# Fitting a nanobody to a VRR-NUC domain-containing protein

How can a binder cover hydrophobic side chains while also accommodating the charges and backbone groups beside them? This site on a VRR-NUC domain-containing protein from Mycobacteriales poses that problem, with valines and aspartates close together on a surface of helices, loops and a strand.

Target sequence: MSTRPTAPRESAVERHLVQRCAEIGVLCLKFTSPGHVGVPDRVLMGHDANGDSVTLFVEVKRPGEVPRPNQVATIQKMRDHGQHAVVADSKSQVDVLLDDYFTRPAVPITERDPHDAPLPGRAGHIVTSLY

Starting nanobody sequence: EVQLVESGGGLVQPGGSLTLSCAASGSVSDILLMAWYRQAPGKKRELVAGIRPNGRTTYMDSVKGRFTISRDNAKNSVYLQMNSLRAEDTAVYYCTALVLDRRTMKPNPYWGQGTLVTVSS

The predicted pose of the binder on its target:
């Protein structure tokens, strides 16, 4: 099997995260902390259904990949300081996280393909792929 | 490992009230957030209400002002107070919890068995 990419190192899970964030109006930025190892790759900023600000840090892994011990320790430290920080290694985990933390904008530029799962936060919406 | 047990469903007339309960057991210290979903016959599951780690609550539009989600940390329990019930609220209601795996920091979803709410004259 070949696990070496011939293109940018962004995984399918991370591409899904970036795409879903753009679709629902969540700002998805790369996160770095020079001199401090193990910080999550992405910081997500948006609003919940009540309009309150939400910040979520996500370390994105390829399916089945586990975080390094320093990433686990740093994520735990961030959580100990009241931050939302998790690891995601599947498109469904990404979808659950986005559904639970953020709301969709009222007028998204592009809806998901109706043959996939509808996004939460729309009138009459249904979650079809939580688990 | 977390187990979720719902209770409180039943038959109620339109305009009535019910309180649903969800008791969590097992590794409950790692619960990130809890929510209630519902599924009516022939329809897909939909998010009803959620309670996030910072204690904030969210509701779907059609239940705002009628339903209240709350939690009791001492009992590891979440409640859904449903008032002014309507026929369209008839569904199986499921409690869910998103639980952090402390080894990997990955979220794992858990579901209860469901409790039936029927709103009928």
């Amino acid at each position: 099997m070949s696990t070496r990419p011939t293109a940018p190192r962004e995984s399918a899970v991370e591409r899904h995260l970036v795409q879903r964030c753009a679709e629902i109006g969540v700002l998805c930025l790369k996160f770095t902390s020079p001199g401090h190892v193990g910080v999550p790759d992405r910081v997500l900023m948006g609003h919940d259904a009540n309009g309150d600000s939400v910040t979520l840090f996500v370390e994105v892994k390829r399916p089945g990949e586990v975080p390094r011990p320093n990433q686990v320790a740093t994520i735990q430290k961030m959580r100990d300081h009241g931050q939302h920080a998790v690891v995601a290694d599947s498109k469904s985990q990404v979808d659950v996280l986005l559904d639970d933390y953020f709301t969709r904008p009222a007028v998204p530029i592009t809806e998901r393909d109706p043959h996939d799962a509808p996004l939460p936060g729309r009138a009459g919406h249904i979650v079809t792929s939580l688990y | 490992e977390v187990q979720l047990v719902e209770s409180g469903g039943g038959l109620v007339q339109p305009g009535g009230s019910l309180t649903l309960s969800c008791a969590a057991s097992g590794s409950v210290s790692d619960i990130l957030l809890m929510a209630w979903y519902r599924q009516a016959p022939g329809k897909k599951r939909e998010l009803v209400a959620g309670i996030r780690p910072n204690g904030r609550t969210t509701y779907m539009d059609s239940v705002k002002g009628r339903f209240t989600i709350s939690r009791d940390n001492a009992k590891n329990s979440v409640y859904l107070q449903m008032n002014s019930l309507r026929a369209e609220d008839t569904a199986v209601y499921y409690c869910t919890a998103l639980v952090l795996d402390r080894r990997t920091m990955k979220p794992n979803p858990y579901w209860g068995q469901g409790t039936l709410v029927t709103v009928s004259s």

All structures and binding outcomes here are computed predictions, not measurements. Each candidate carries mutations in the nanobody and is compared with the working design, the best one so far.

## The CDR loops and the target strand

The first candidate is L32W+T57L+P109Y. Leu32 in CDR1 grazes target Arg79, Val86 and Tyr101, the backbone of Thr57 in CDR2 hydrogen-bonds to target Asn50, and Pro109 in CDR3 has no steady partner. The modelled interface deteriorates sharply. No reliable bound arrangement emerges, so contacts cannot show which mutation is responsible.

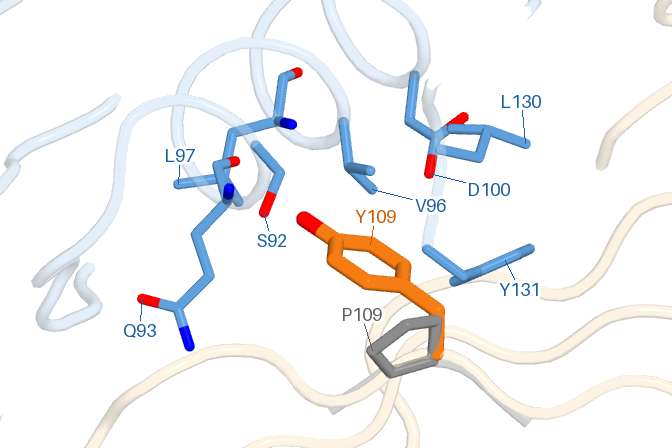
P109Y is laid onto the earlier pose near target Gln93, Val96 and Leu97, with the old side chain gray, the new one orange and target residues blue. The close-ups each come from a single predicted structure, whose polar contacts are dashed; the description keeps to bonds found in a majority of the models.

M105W enlarges a CDR3 methionine that lies against target Val72, Ile75, Gln76 and Val87 and pairs its backbone with that of Val87, a strand residue. The mutation is predicted to weaken binding. The nanobody's placement becomes uncertain, perhaps because a rigid indole cannot follow a surface that suits flexible methionine.

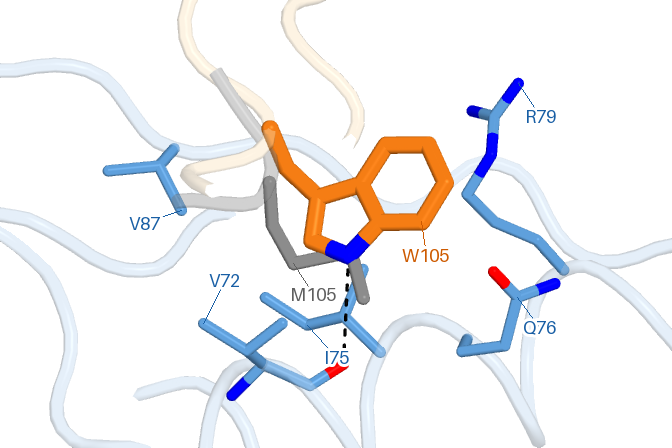
M105W is shown with target Val72, Ile75, Gln76 and Val87.

R103F+K106R+P107L alters the same loop. Arg103 only brushes target Val72. Lys106 forms a salt bridge with target Asp89, rests on Val87 and hydrogen-bonds to the Glu65 backbone. Pro107 contacts target Gln93 and Leu97, with a hydrogen bond from its backbone to Gln93. The modelled interaction gets weaker and loses its defined geometry. Crowding beside the strand is plausible, although the mutations cannot be separated.

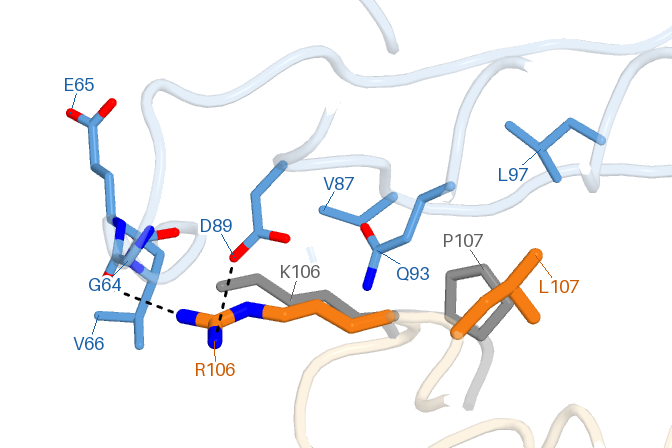
K106R and P107L appear near target Glu65, Val87, Asp89, Gln93 and Leu97.

In R52K+L100Y+R102Y, the firmest existing contact is that of CDR3 Leu100 with target Arg79. Arg52 in CDR2 lightly touches target Asp48, Asp100 and Tyr101, while Arg102 in CDR3 skims target Val72. The combination is predicted to be deleterious, and it yields no dependable structure to explain why.

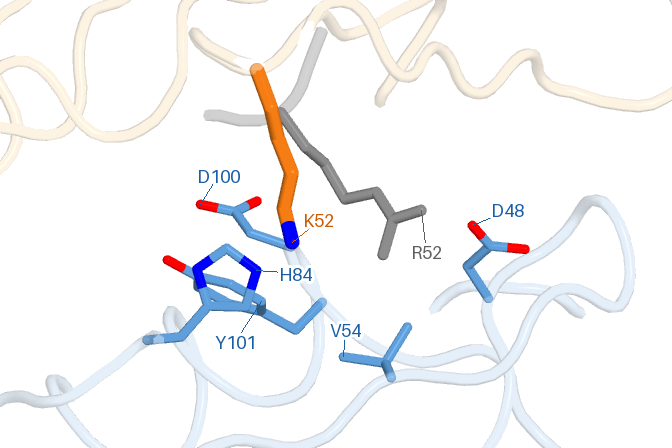
R52K is overlaid on the earlier pose beside target Asp48, Asp100 and Tyr101.

## Along CDR3

L98F puts an aromatic ring in place of a leucine that sits against Val96 on a target helix. The modelled interface deteriorates. The new contacts are uncertain, but since both side chains are hydrophobic, shape probably matters here.

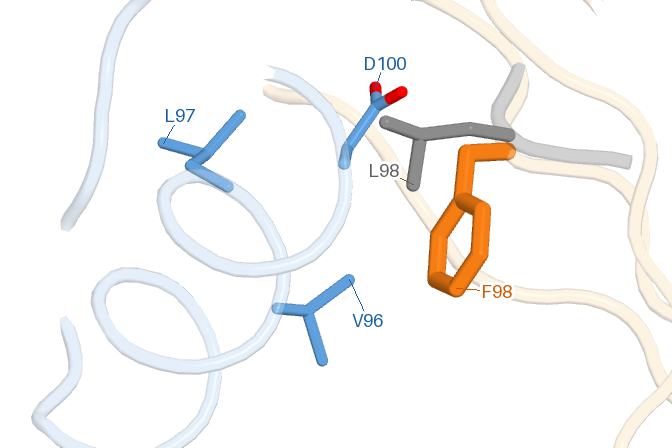
L98F is shown beside target Val96, Leu97 and Asp100.

K106Y changes only the lysine that engages target Glu65, Val87 and Asp89. Predicted binding weakens greatly, and no clear pose remains. Tyrosine lacks the positive charge needed for the salt bridge, and its stiff ring probably cannot trace the path of the lysine chain.

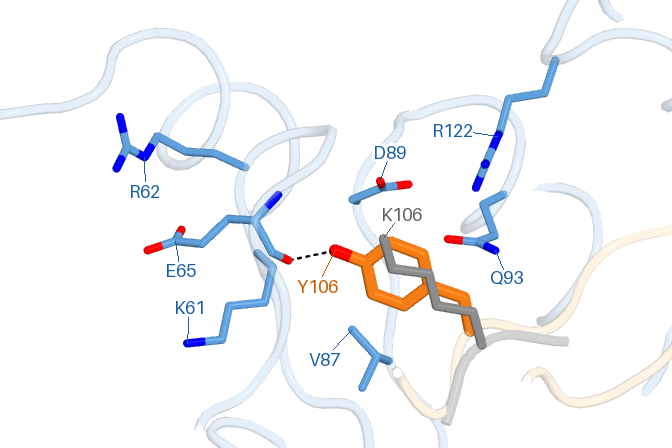
K106Y appears with target Glu65, Val87 and Asp89.

Y110T shrinks a residue at the end of CDR3 that makes no lasting contact with the target. It is predicted to be neutral, and the working design keeps its tyrosine. The pose shifts, but threonine finds no partner either, which may explain the indifference.

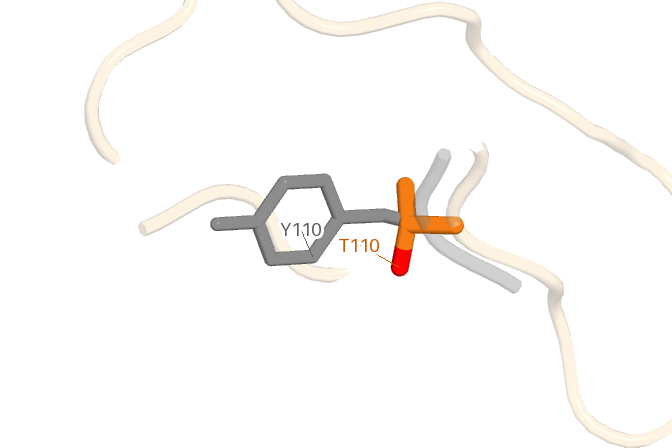
Y110T is shown with no target residue close enough to draw.

L98I+T104S+P109D changes the leucine on target Val96, a threonine grazing target Val66, Pro67 and Val87, and the unengaged proline. The modelled interaction gets weaker, with no trustworthy placement. Isoleucine's different branching may fit poorly, or the added aspartate may be unwelcome near an acidic surface. The starting sequence remains the working design.

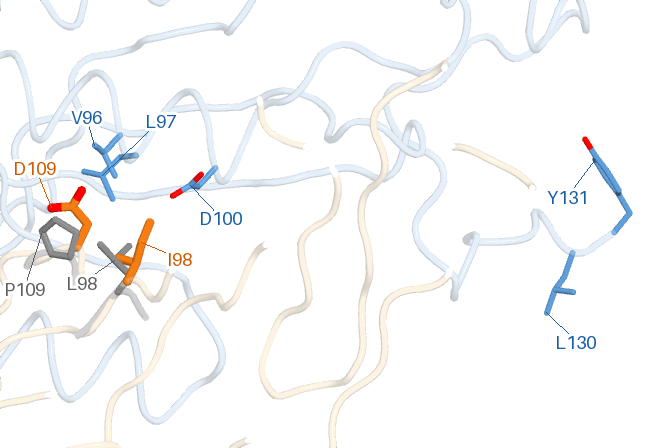
L98I and P109D are drawn near target Val96, Leu97 and Asp100.

## The acidic helix and the neighboring strand

L33R+R56A+P107A spans all three CDRs. Leu33 in CDR1 lies against target Asp100 and Tyr101, Arg56 in CDR2 forms a salt bridge with target Asp52, and Pro107 meets target Gln93 and Leu97. The modelled interface improves greatly, and this candidate becomes the working design.

Arg33 now forms a salt bridge with target Asp100, while Ala56 has no steady contact. Ala107 keeps the hydrogen bond to target Gln93, touches Val86 and adds a backbone-to-backbone hydrogen bond with Val87. Unlike proline, alanine has an amide hydrogen to donate, which probably permits this pairing. Elsewhere, binder Leu98 reaches target Asp100, binder Thr104 settles on target Pro67, and binder Asn108 hydrogen-bonds to target Gln93. The gain cannot be assigned to any one mutation.

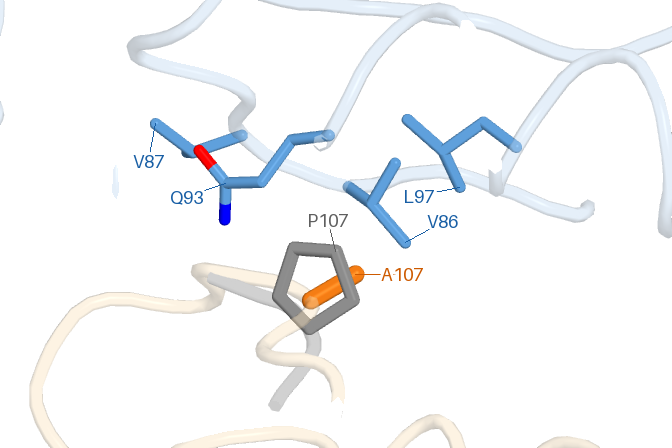
P107A is shown with target Val86, Val87, Gln93 and Leu97.

P109A replaces a proline that, in this working design, rests on target Val96. It is predicted to be deleterious. Alanine loses that contact, the pose shifts, and the backbone bond between binder Ala107 and target Val87 disappears. The proline ring may help hold CDR3 in register with the strand.

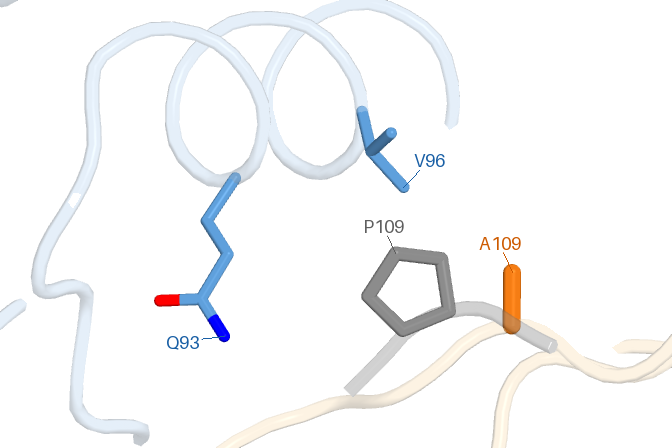
P109A appears beside target Gln93 and Val96.

T58A+K106E+N108D alters a CDR2 threonine touching target Ala49, the lysine paired with target Asp89, and the asparagine bonded to target Gln93. The modelled interaction gets much weaker, leaving no reliable pose. A likely contributor is repulsion, since the new carboxylates would approach an already acidic surface.

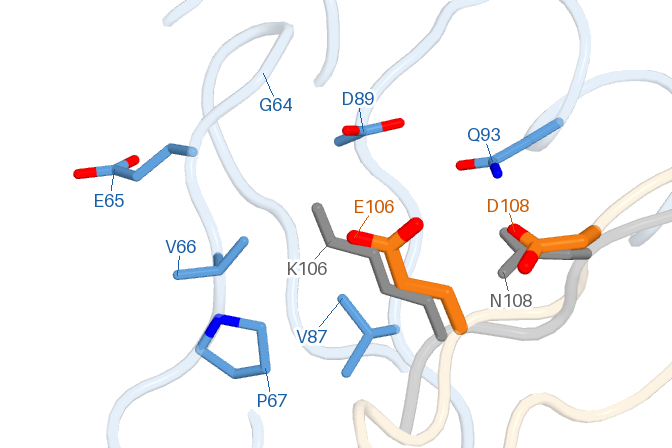
K106E and N108D are shown near target Glu65, Asp89 and Gln93.

Next comes R52L+M105T+P109Y. Arg52 now hydrogen-bonds to the backbone of target Asp100, Met105 covers target Val72, Ile75 and Gln76 while pairing with Val87, and Pro109 meets target Val96. The set is predicted to weaken binding severely. With no settled geometry, the cause stays open, though threonine may be too short to stand in for methionine.

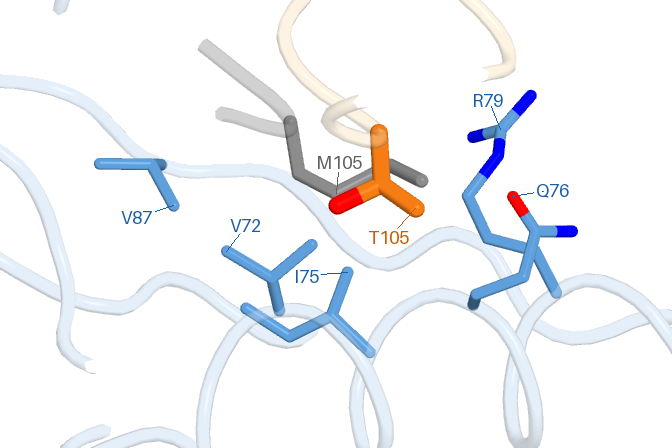
M105T is placed on the earlier pose among target Val72, Ile75, Gln76 and Val87.

A107S adds a hydroxyl to the alanine that touches target Val86 and bonds through its backbone to Val87 and Gln93. The modelled interface deteriorates sharply. Both hydrogen bonds survive, but the Val86 contact is lost. This suggests that a polar group is costly in this small hydrophobic space, even when the backbone pairing holds.

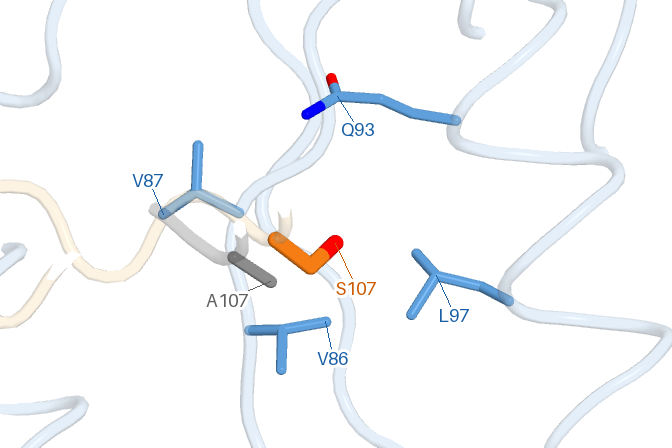
A107S is drawn with target Val86, Val87, Gln93 and Leu97.

T58N+K106S+A107T changes the residues that meet target Ala49, Asp89 and Val86, respectively. It is predicted to be strongly deleterious. Asn58 hydrogen-bonds to the backbone of target Asp99, but Ser106 retains only its contact with target Val87. Thr107 still meets target Val86 and Gln93, yet loses the backbone pairing with Val87. Binder Asn108 and Pro109 also release target Gln93 and Val96. The new bond apparently cannot offset this loosening of CDR3.

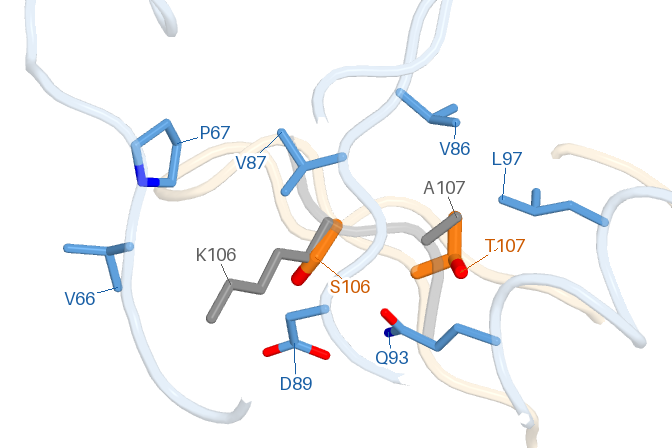
A107T and K106S appear near target Val86, Val87, Asp89 and Gln93.

R33W exchanges the CDR1 arginine, salt-bridged to target Asp100, for tryptophan. The modelled interaction gets much stronger, and the mutation is carried forward. Trp33 spreads across target Val96, Asp99 and Asp100. Binder Leu98 gains target Leu97 and binder Pro109 gains target Gln93, although binder Met105 loses target Val72. Broad coverage of the helix seems to be worth more than the ion pair, perhaps because charged groups pay a price to shed water.

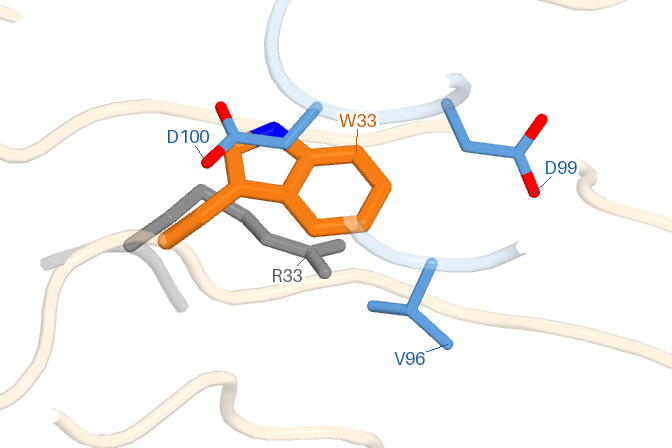
R33W is shown against target Val96, Asp99 and Asp100.

## The interface as a whole

The best design overall carries L33W+R56A+P107A relative to the start. It is predicted to bind much more strongly, with a confidently modelled interface.

Final sequence: EVQLVESGGGLVQPGGSLTLSCAASGSVSDILWMAWYRQAPGKKRELVAGIRPNGATTYMDSVKGRFTISRDNAKNSVYLQMNSLRAEDTAVYYCTALVLDRRTMKANPYWGQGTLVTVSS

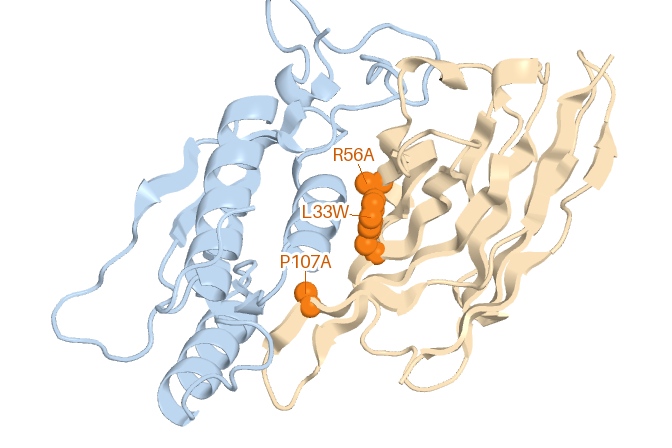
The whole complex shows the target in pale blue and the binder in pale orange, with the side chains changed by L33W+R56A+P107A as orange spheres.

The predictions favor a CDR3 that pairs its backbone with target Val87 through binder positions 105 and 107. Along that loop, they prefer flexible methionine at 105, lysine at 106 to meet target Asp89, and small, nonpolar alanine at 107 against target Val86. On the acidic helix, they favor a broad aromatic side chain at binder position 33, leucine at 98 and proline at 109. Binder Asn108 and framework residues Tyr37, Leu47 and Trp111 also contact this helix, though their individual contributions are untested.

The changes to avoid in the binder are aromatic rings at 98, 105 or 106, a hydroxyl at 107, alanine at 109 and, less certainly, added negative charge in CDR3. Overall, the modelled site favors backbone pairing and close packing, with a positive charge at target Asp89 but no need for one at binder position 33.